Researcher: The target is a DUF3558 domain-containing protein from Streptomyces.

Target sequence: MQGLPRGRARSAWAAAIGAALLVASVSACSSSEPEREYATPKELCGAEVSATSLEPLLPPGKKIAVKPASAVGVKRCRLEVDGKVVFSTSVEKLGADTSARDVATSAIGVDPNDAGADNGRFIYSKTGAVGRVECPKTAGADSSFWVTARVSGDADAADMRRFIKEYATAAAGSGACAEG

Starting minibinder: NKKEEAFTKASIRSFKKEVEKTPSSDLKKIEKIFEKYAAEAIKKLPNAGPLILGFLKIIDQKLEIKD

Modelled complex:
Amino acid sequence: MQGLPRGRARSAWAAAIGAALLVASVSACSSSEPEREYATPKELCGAEVSATSLEPLLPPGKKIAVKPASAVGVKRCRLEVDGKVVFSTSVEKLGADTSARDVATSAIGVDPNDAGADNGRFIYSKTGAVGRVECPKTAGADSSFWVTARVSGDADAADMRRFIKEYATAAAGSGACAEG
Amino acid sequence: NKKEEAFTKASIRSFKKEVEKTPSSDLKKIEKIFEKYAAEAIKKLPNAGPLILGFLKIIDQKLEIKD
């Protein structure tokens, strides 16, 4: 005599549970994508850069550090994300007759035959770029000033081009030209 | 002295290609050797300075971002 009420209660509960599961499954569709949890720096070792130009070159991660460095007479600015160098720039004084192709020959991440911009002032790729700094006042008649950039992975080449143009301007304002 | 400049540029280009193929652990050993002797070599042979500095710049860049 007791079986009939139990069967009906089970069927009603199964329908209610089914509806709740449908609602819950819609809410569970959020995916975890890699996030850039750090704030993009607003300057690179004294050179002001916009987040708009720098962010597309940076990977997801939790922490970023800006590390100035100097090696072989070249001033560098390194960005570390989660303890790994992911981005590096340099500023260098060279001879007056230096071309972007010459700088690219000595730069990892960009080759002399990669895409050019601004009448050969810039050469860039998905992984790096070089560019001439236009100094507001002549620091030395026999000198030219150059910036480079390099990423650890692949970036969009147009984003790299945009960055190196902005960085060349920022370097001029940050004292690169006074070094000569 | 344009022959020396062309030789230097060609040498640096070739060296870059070899460095790009070389594991970082091997390059660290090579870097130490170059750094130990570079200053003395440049003093004794000033015309070799651009070549030696070019080589060290390439190694430093490669070691900056580890493979």

Modeller: All structures and binding outcomes here are computed predictions, not measurements.

Researcher: The binder's loop residue I65 rests against target V85, R150 and S152. What would you expect I to Q at position 65 to do to binding?

Modeller: Probably weaken it greatly, so the start remains our template. No reliable bound arrangement emerges. A polar amide may suit the patch around target V85 poorly.

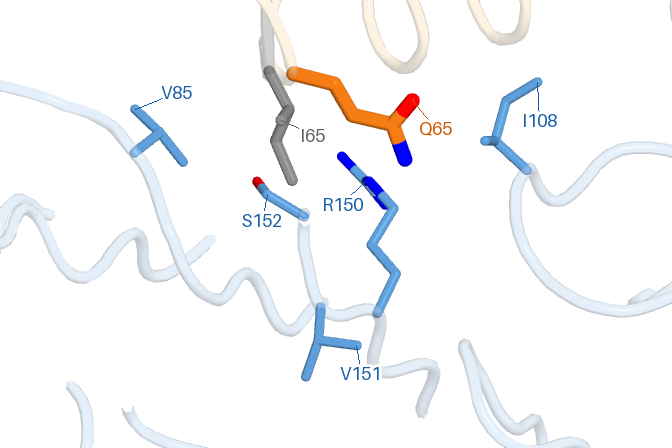
I to Q at position 65, old side chain gray and new orange, with target V85, I108, R150, V151 and S152 in blue. Throughout, dashed lines are the polar contacts of just the one model drawn; the text counts only contacts that most of the models share.

Researcher: Binder I12 contacts target S106, and binder K62 contacts target I108. Any benefit from I to L at position 12 with K to D at position 62?

Modeller: Yes, a predicted benefit, and both enter the template. L12 only grazes target T105 and S106, while D62 still meets I108. These contacts don't explain the gain, and neither change can be credited alone.

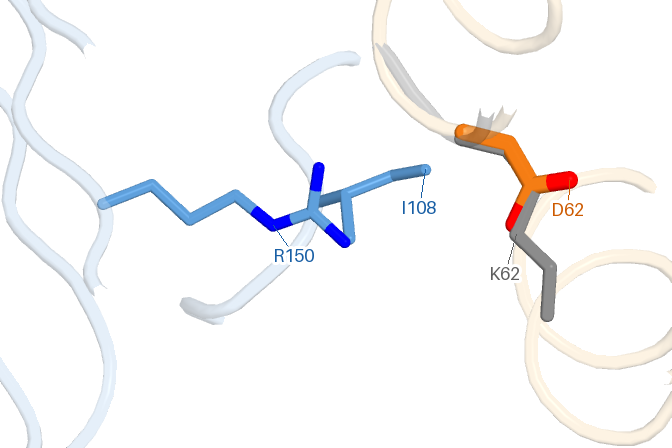
K to D at position 62, with target I108 and R150.

Researcher: In the binder's first helix, R13 brushes target T105 and N113. Does R to Y at position 13 make a weaker binder?

Modeller: A stronger one, the prediction says, and this becomes the template. Y13 lies against target T105, D111 and P112. Binder K16 also gains contact with target S106, binder E20 reaches target I108, and binder K17 forms a salt bridge with target D111. Removing arginine may help the helix settle, perhaps as much as adding the ring does.

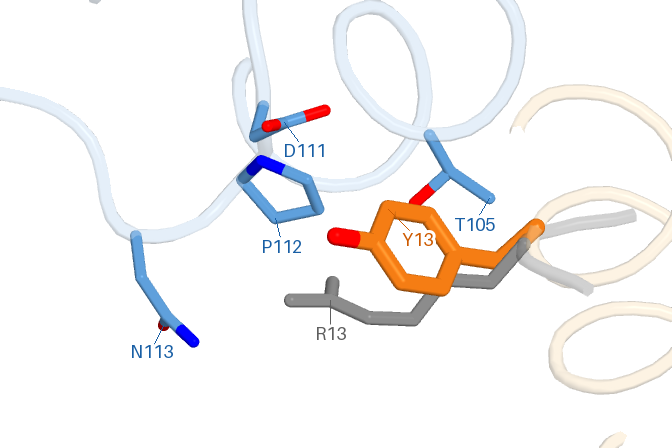
R to Y at position 13, with target T105, D111, P112 and N113.

Researcher: Binder K16 hydrogen-bonds to the target backbone at A104, A107 and V110 and pairs with D111. Binder D60 pairs with target R76. With K to T at position 16 and D to L at position 60, is the complex more or less stable?

Modeller: Less stable, as modelled, so the template stays. T16 reaches only target S106 and the T105 backbone, and L60 skims target A71. Losing the salt bridges and lysine's reach probably hurts, though the changes aren't separated.

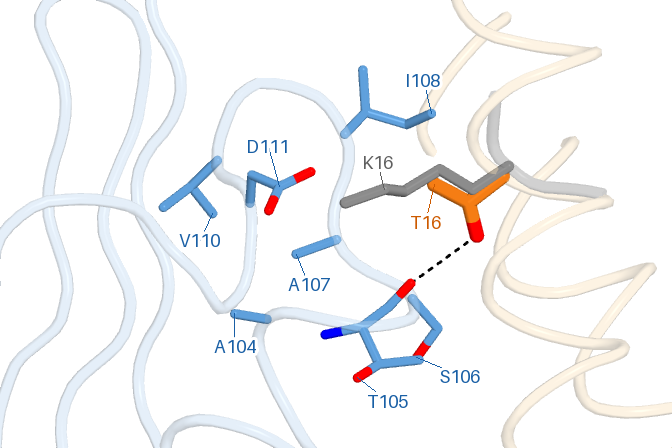
K to T at position 16, with target A104 to I108, V110 and D111.

Researcher: Binder Y13 sits on target T105, D111 and P112. Binder E64 pairs with target R76 and R78 and hydrogen-bonds to S88. How do Y to F at position 13 and E to R at position 64 alter recognition?

Modeller: Predicted recognition is about unchanged, and neither is kept. F13 holds the same contacts without a hydroxyl. R64 merely grazes target V85, but new backbone hydrogen bonds from binder K57 and D60 to target R76 and R78 may compensate.

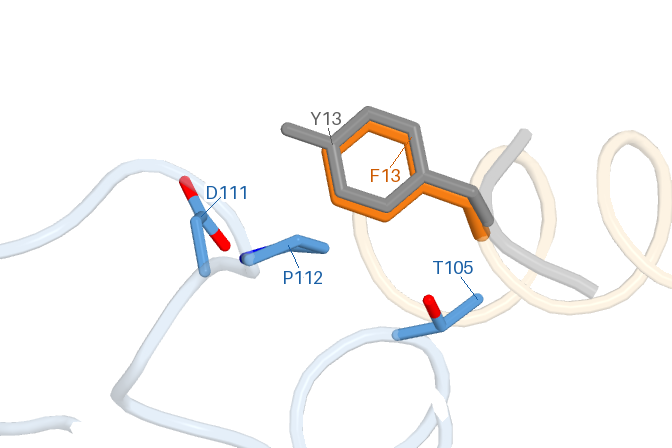
Y to F at position 13, with target T105, D111 and P112.

Researcher: Binder I58, in the third helix, nestles against target S106 and I108. Would you expect I to Y at position 58, with Y to R at position 13 beside target P112, to loosen the hold?

Modeller: Yes, the predicted hold loosens sharply, with no dependable placement of the binder. The template stays. Since an earlier template docks with R13, I suspect tyrosine is too bulky at 58.

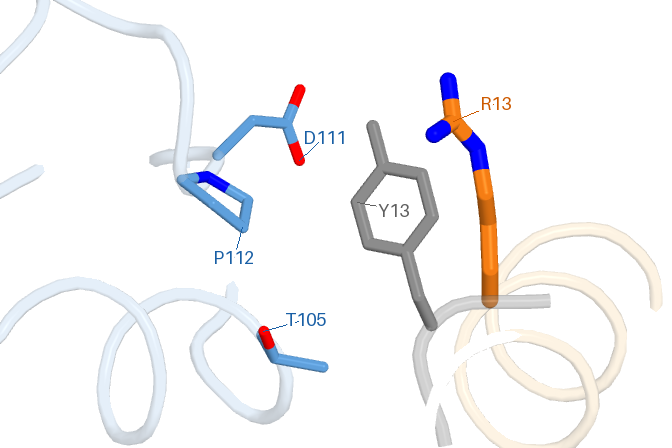
Y to R at position 13, with target T105, D111 and P112.

Researcher: Binder E20 touches target I108 and bonds to the G109 backbone, near the like-charged D111 that binder Y13 contacts. What might Y to S at position 13 and E to V at position 20 do to binding strength?

Modeller: Little is expected, and neither carries forward. S13 hardly reaches target T105, V20 retains target I108, and binder K17 loses its salt bridge. Relief of charge repulsion may offset the lost contacts.

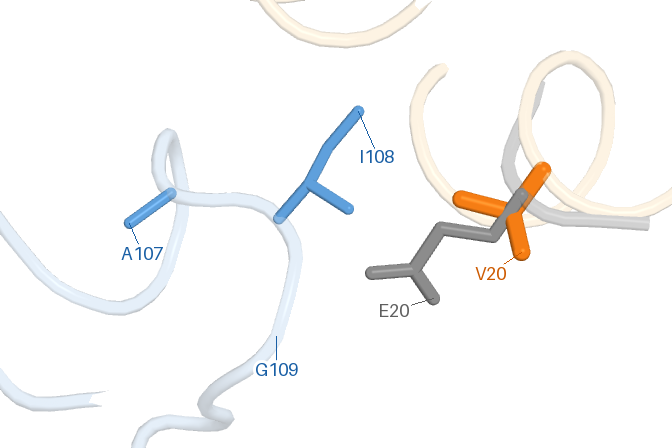
E to V at position 20, with target A107, I108 and G109.

Researcher: Binder K57 lies across target V72 and V74 and pairs with E92. Binder Q61 hydrogen-bonds to the target backbone at S106 and I108, and through its own backbone to R150. Any benefit from K to Y at position 57 with Q to D at position 61?

Modeller: None. The pair is a large predicted liability and is dropped. Y57 contacts target A71 and bonds to V72 and R76, while D61 pairs with target R76 and touches I108. These apparently cannot replace the E92 salt bridge and glutamine's hydrogen bonds.

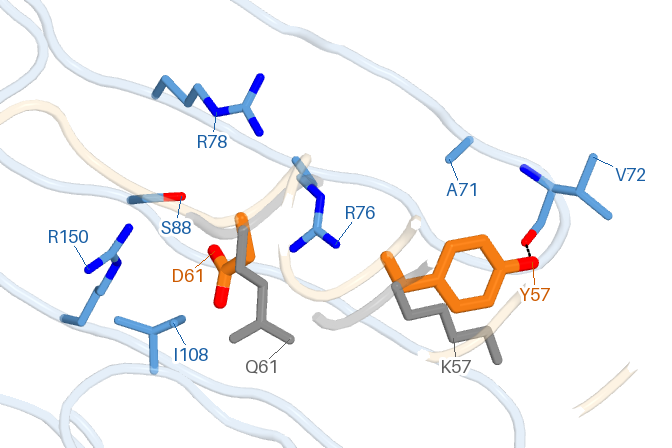
Q to D at position 61 and K to Y at position 57, with target residues including A71, V72, R76 and I108.

Researcher: Binder K16 grips the target stretch from A104 to D111, and binder D62 touches target I108. Do K to W at position 16 and D to W at position 62 make a weaker binder?

Modeller: Yes, far weaker by prediction, with no credible docking, so the template stands. Tryptophan probably cannot mimic lysine's slim, charged reach toward backbone carbonyls, though position 62 may contribute.

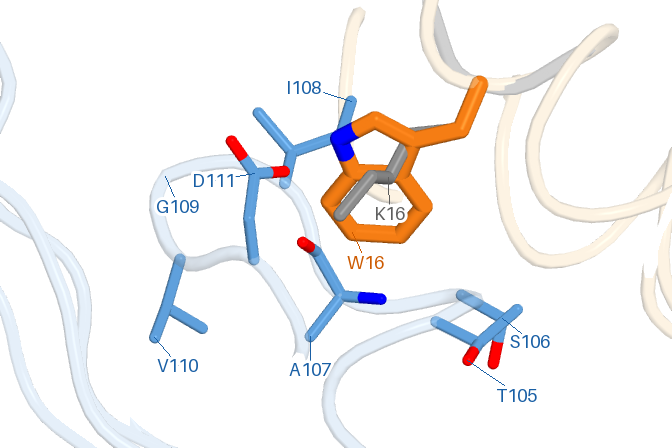
K to W at position 16, laid onto the earlier design's pose, with target T105 to D111.

Researcher: Back to binder I65, against target V85, R150 and S152. With I to V at position 65, is the complex more or less stable?

Modeller: About equally stable in the model, and the template keeps isoleucine. V65 just brushes target R150. Given the glutamine variant, staying nonpolar seems to matter more than filling the site.

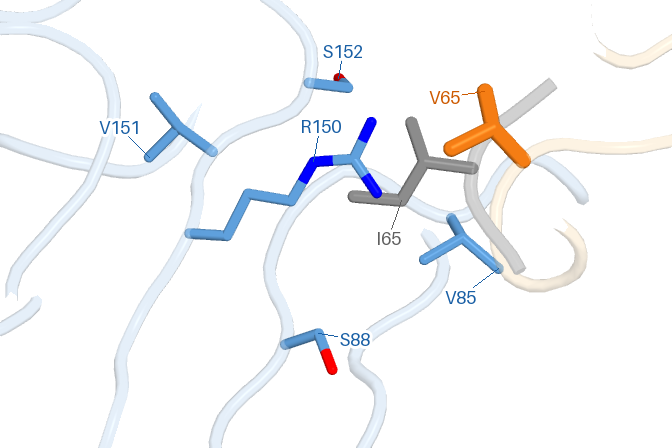
I to V at position 65, with target V85, S88, R150, V151 and S152.

Researcher: Binder K16 and K57 pair with target D111 and E92, respectively. How do K to Y at position 16 and K to N at position 57 alter recognition?

Modeller: Computed recognition worsens greatly, and neither is kept. The binder sits differently, with Y16 making no lasting contact and N57 hydrogen-bonding to target R76 and E92. One or both lysines likely set its orientation.

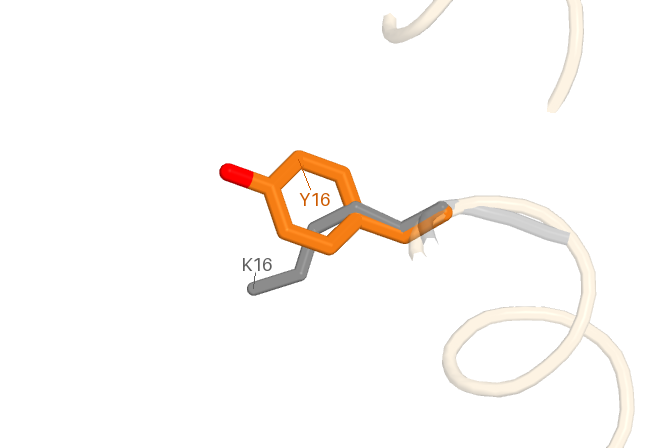
K to Y at position 16, with the old binder laid onto the new pose and no target residue close enough to draw.

Researcher: E31, in the binder's second helix, has no persistent target contact. Would you expect E to K at position 31 to loosen the hold?

Modeller: Yes, the modelled hold loosens a great deal, so E31 stays. K31 makes no steady contact either, yet binder Y13, K16 and E20 lose contacts with target D111, T105 and G109, respectively. The charge reversal may act indirectly, but the contacts don't show how.

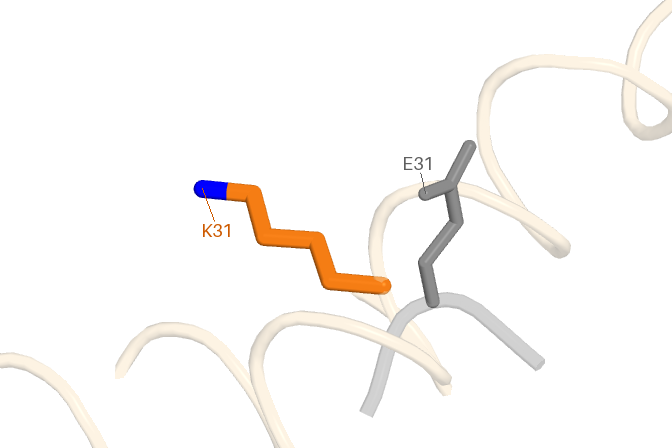
E to K at position 31, with the old binder laid onto the new pose and no target residue near enough to show.

Researcher: Binder Q61 bonds to the backbone of target S106 and I108. What would you expect from Q to F at position 61?

Modeller: Probably weaker binding, so glutamine stays. F61 presses against target R76, A107, I108 and R150, and binder D62 gains a salt bridge to R150. The ring cannot form glutamine's hydrogen bonds, which likely outweighs the added packing.

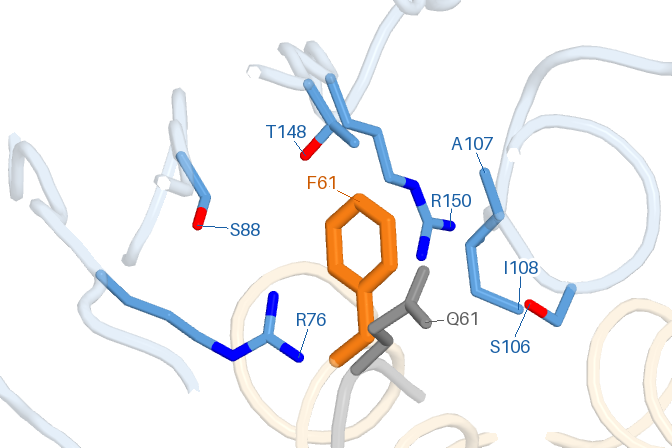
Q to F at position 61, with target residues including R76, S106, A107, I108 and R150.

Researcher: Binder L53 leans on target V72. Any benefit from L to P at position 53, with Q to D at position 61 replacing that same backbone-binding amide?

Modeller: None. It's a predicted liability, and the template stands. P53 scarcely meets target V72. D61 pairs with target R76 and bonds to the I108 backbone, while binder E64 loses its bonds to target R76 and S88. Proline may strain the helix, and aspartate may compete for R76.

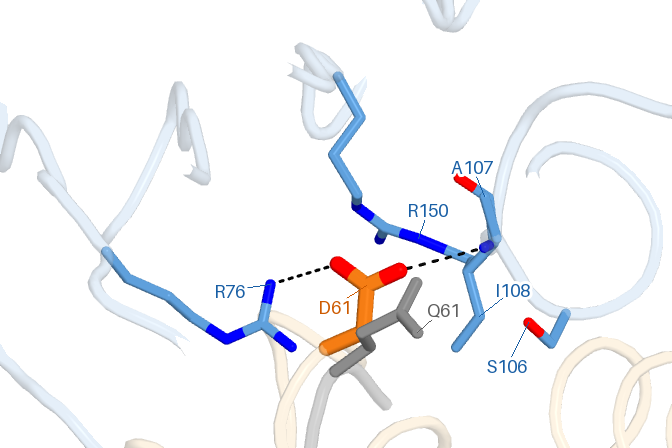
Q to D at position 61, with target R76, S106, A107, I108 and R150.

Researcher: Binder D62 touches target I108, while binder K66, in the terminal loop, has no steady partner. Do D to K at position 62 and K to P at position 66 make a weaker binder?

Modeller: No, it's predicted to be stronger, and both are kept. K62 still touches target I108, and P66 has no steady partner either, so contacts don't explain it. Proline might stiffen the loop beside binder I65, but its effect isn't isolated.

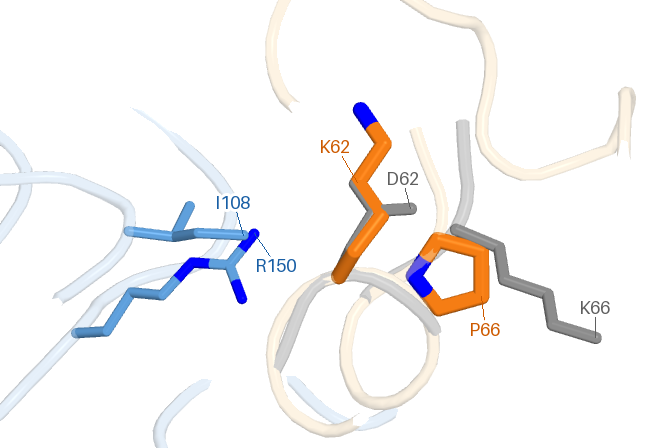
D to K at position 62 and K to P at position 66, with the old binder laid onto the new pose beside target I108 and R150.

Researcher: Which design comes out best overall?

Modeller: That last variant, predicted to bind far better than the start. It carries L12, Y13 and P66, with position 62 back to lysine.

Final sequence: NKKEEAFTKASLYSFKKEVEKTPSSDLKKIEKIFEKYAAEAIKKLPNAGPLILGFLKIIDQKLEIPD

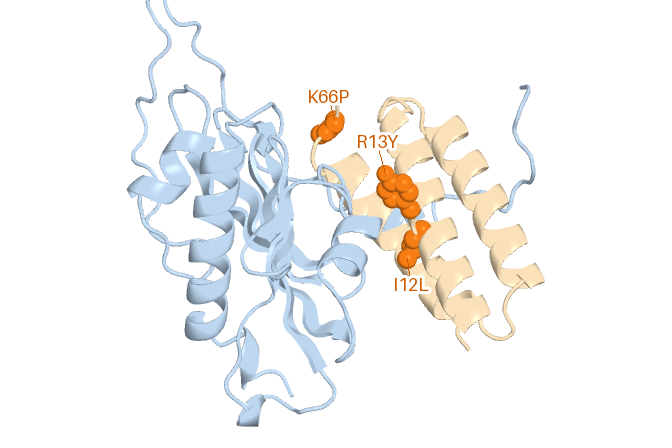
The final complex, target pale blue and binder pale orange, with side chains that differ from the start as orange spheres.

Researcher: What does this target want from a binder?

Modeller: The predictions favor hydrogen bonds to the target backbone between A104 and V110, supplied by binder K16 and Q61. They also favor complementary charges: binder K9 meets target D102, K16 and K17 meet target D111, K57 meets target E92, and D60 and E64 face the target's R76 and R78 patch, though E64 appears replaceable. Aliphatic side chains suit binder positions 53, 58 and 65. An aromatic ring fits at 13, although serine is tolerated alongside V20.

In the binder, they argue against replacing K16, K57 or Q61, adding bulk at 58, placing glutamine at 65, or reversing the charge at 31. The evidence for 16, 53, 57, 58 and 60 comes from paired changes, so it is less certain.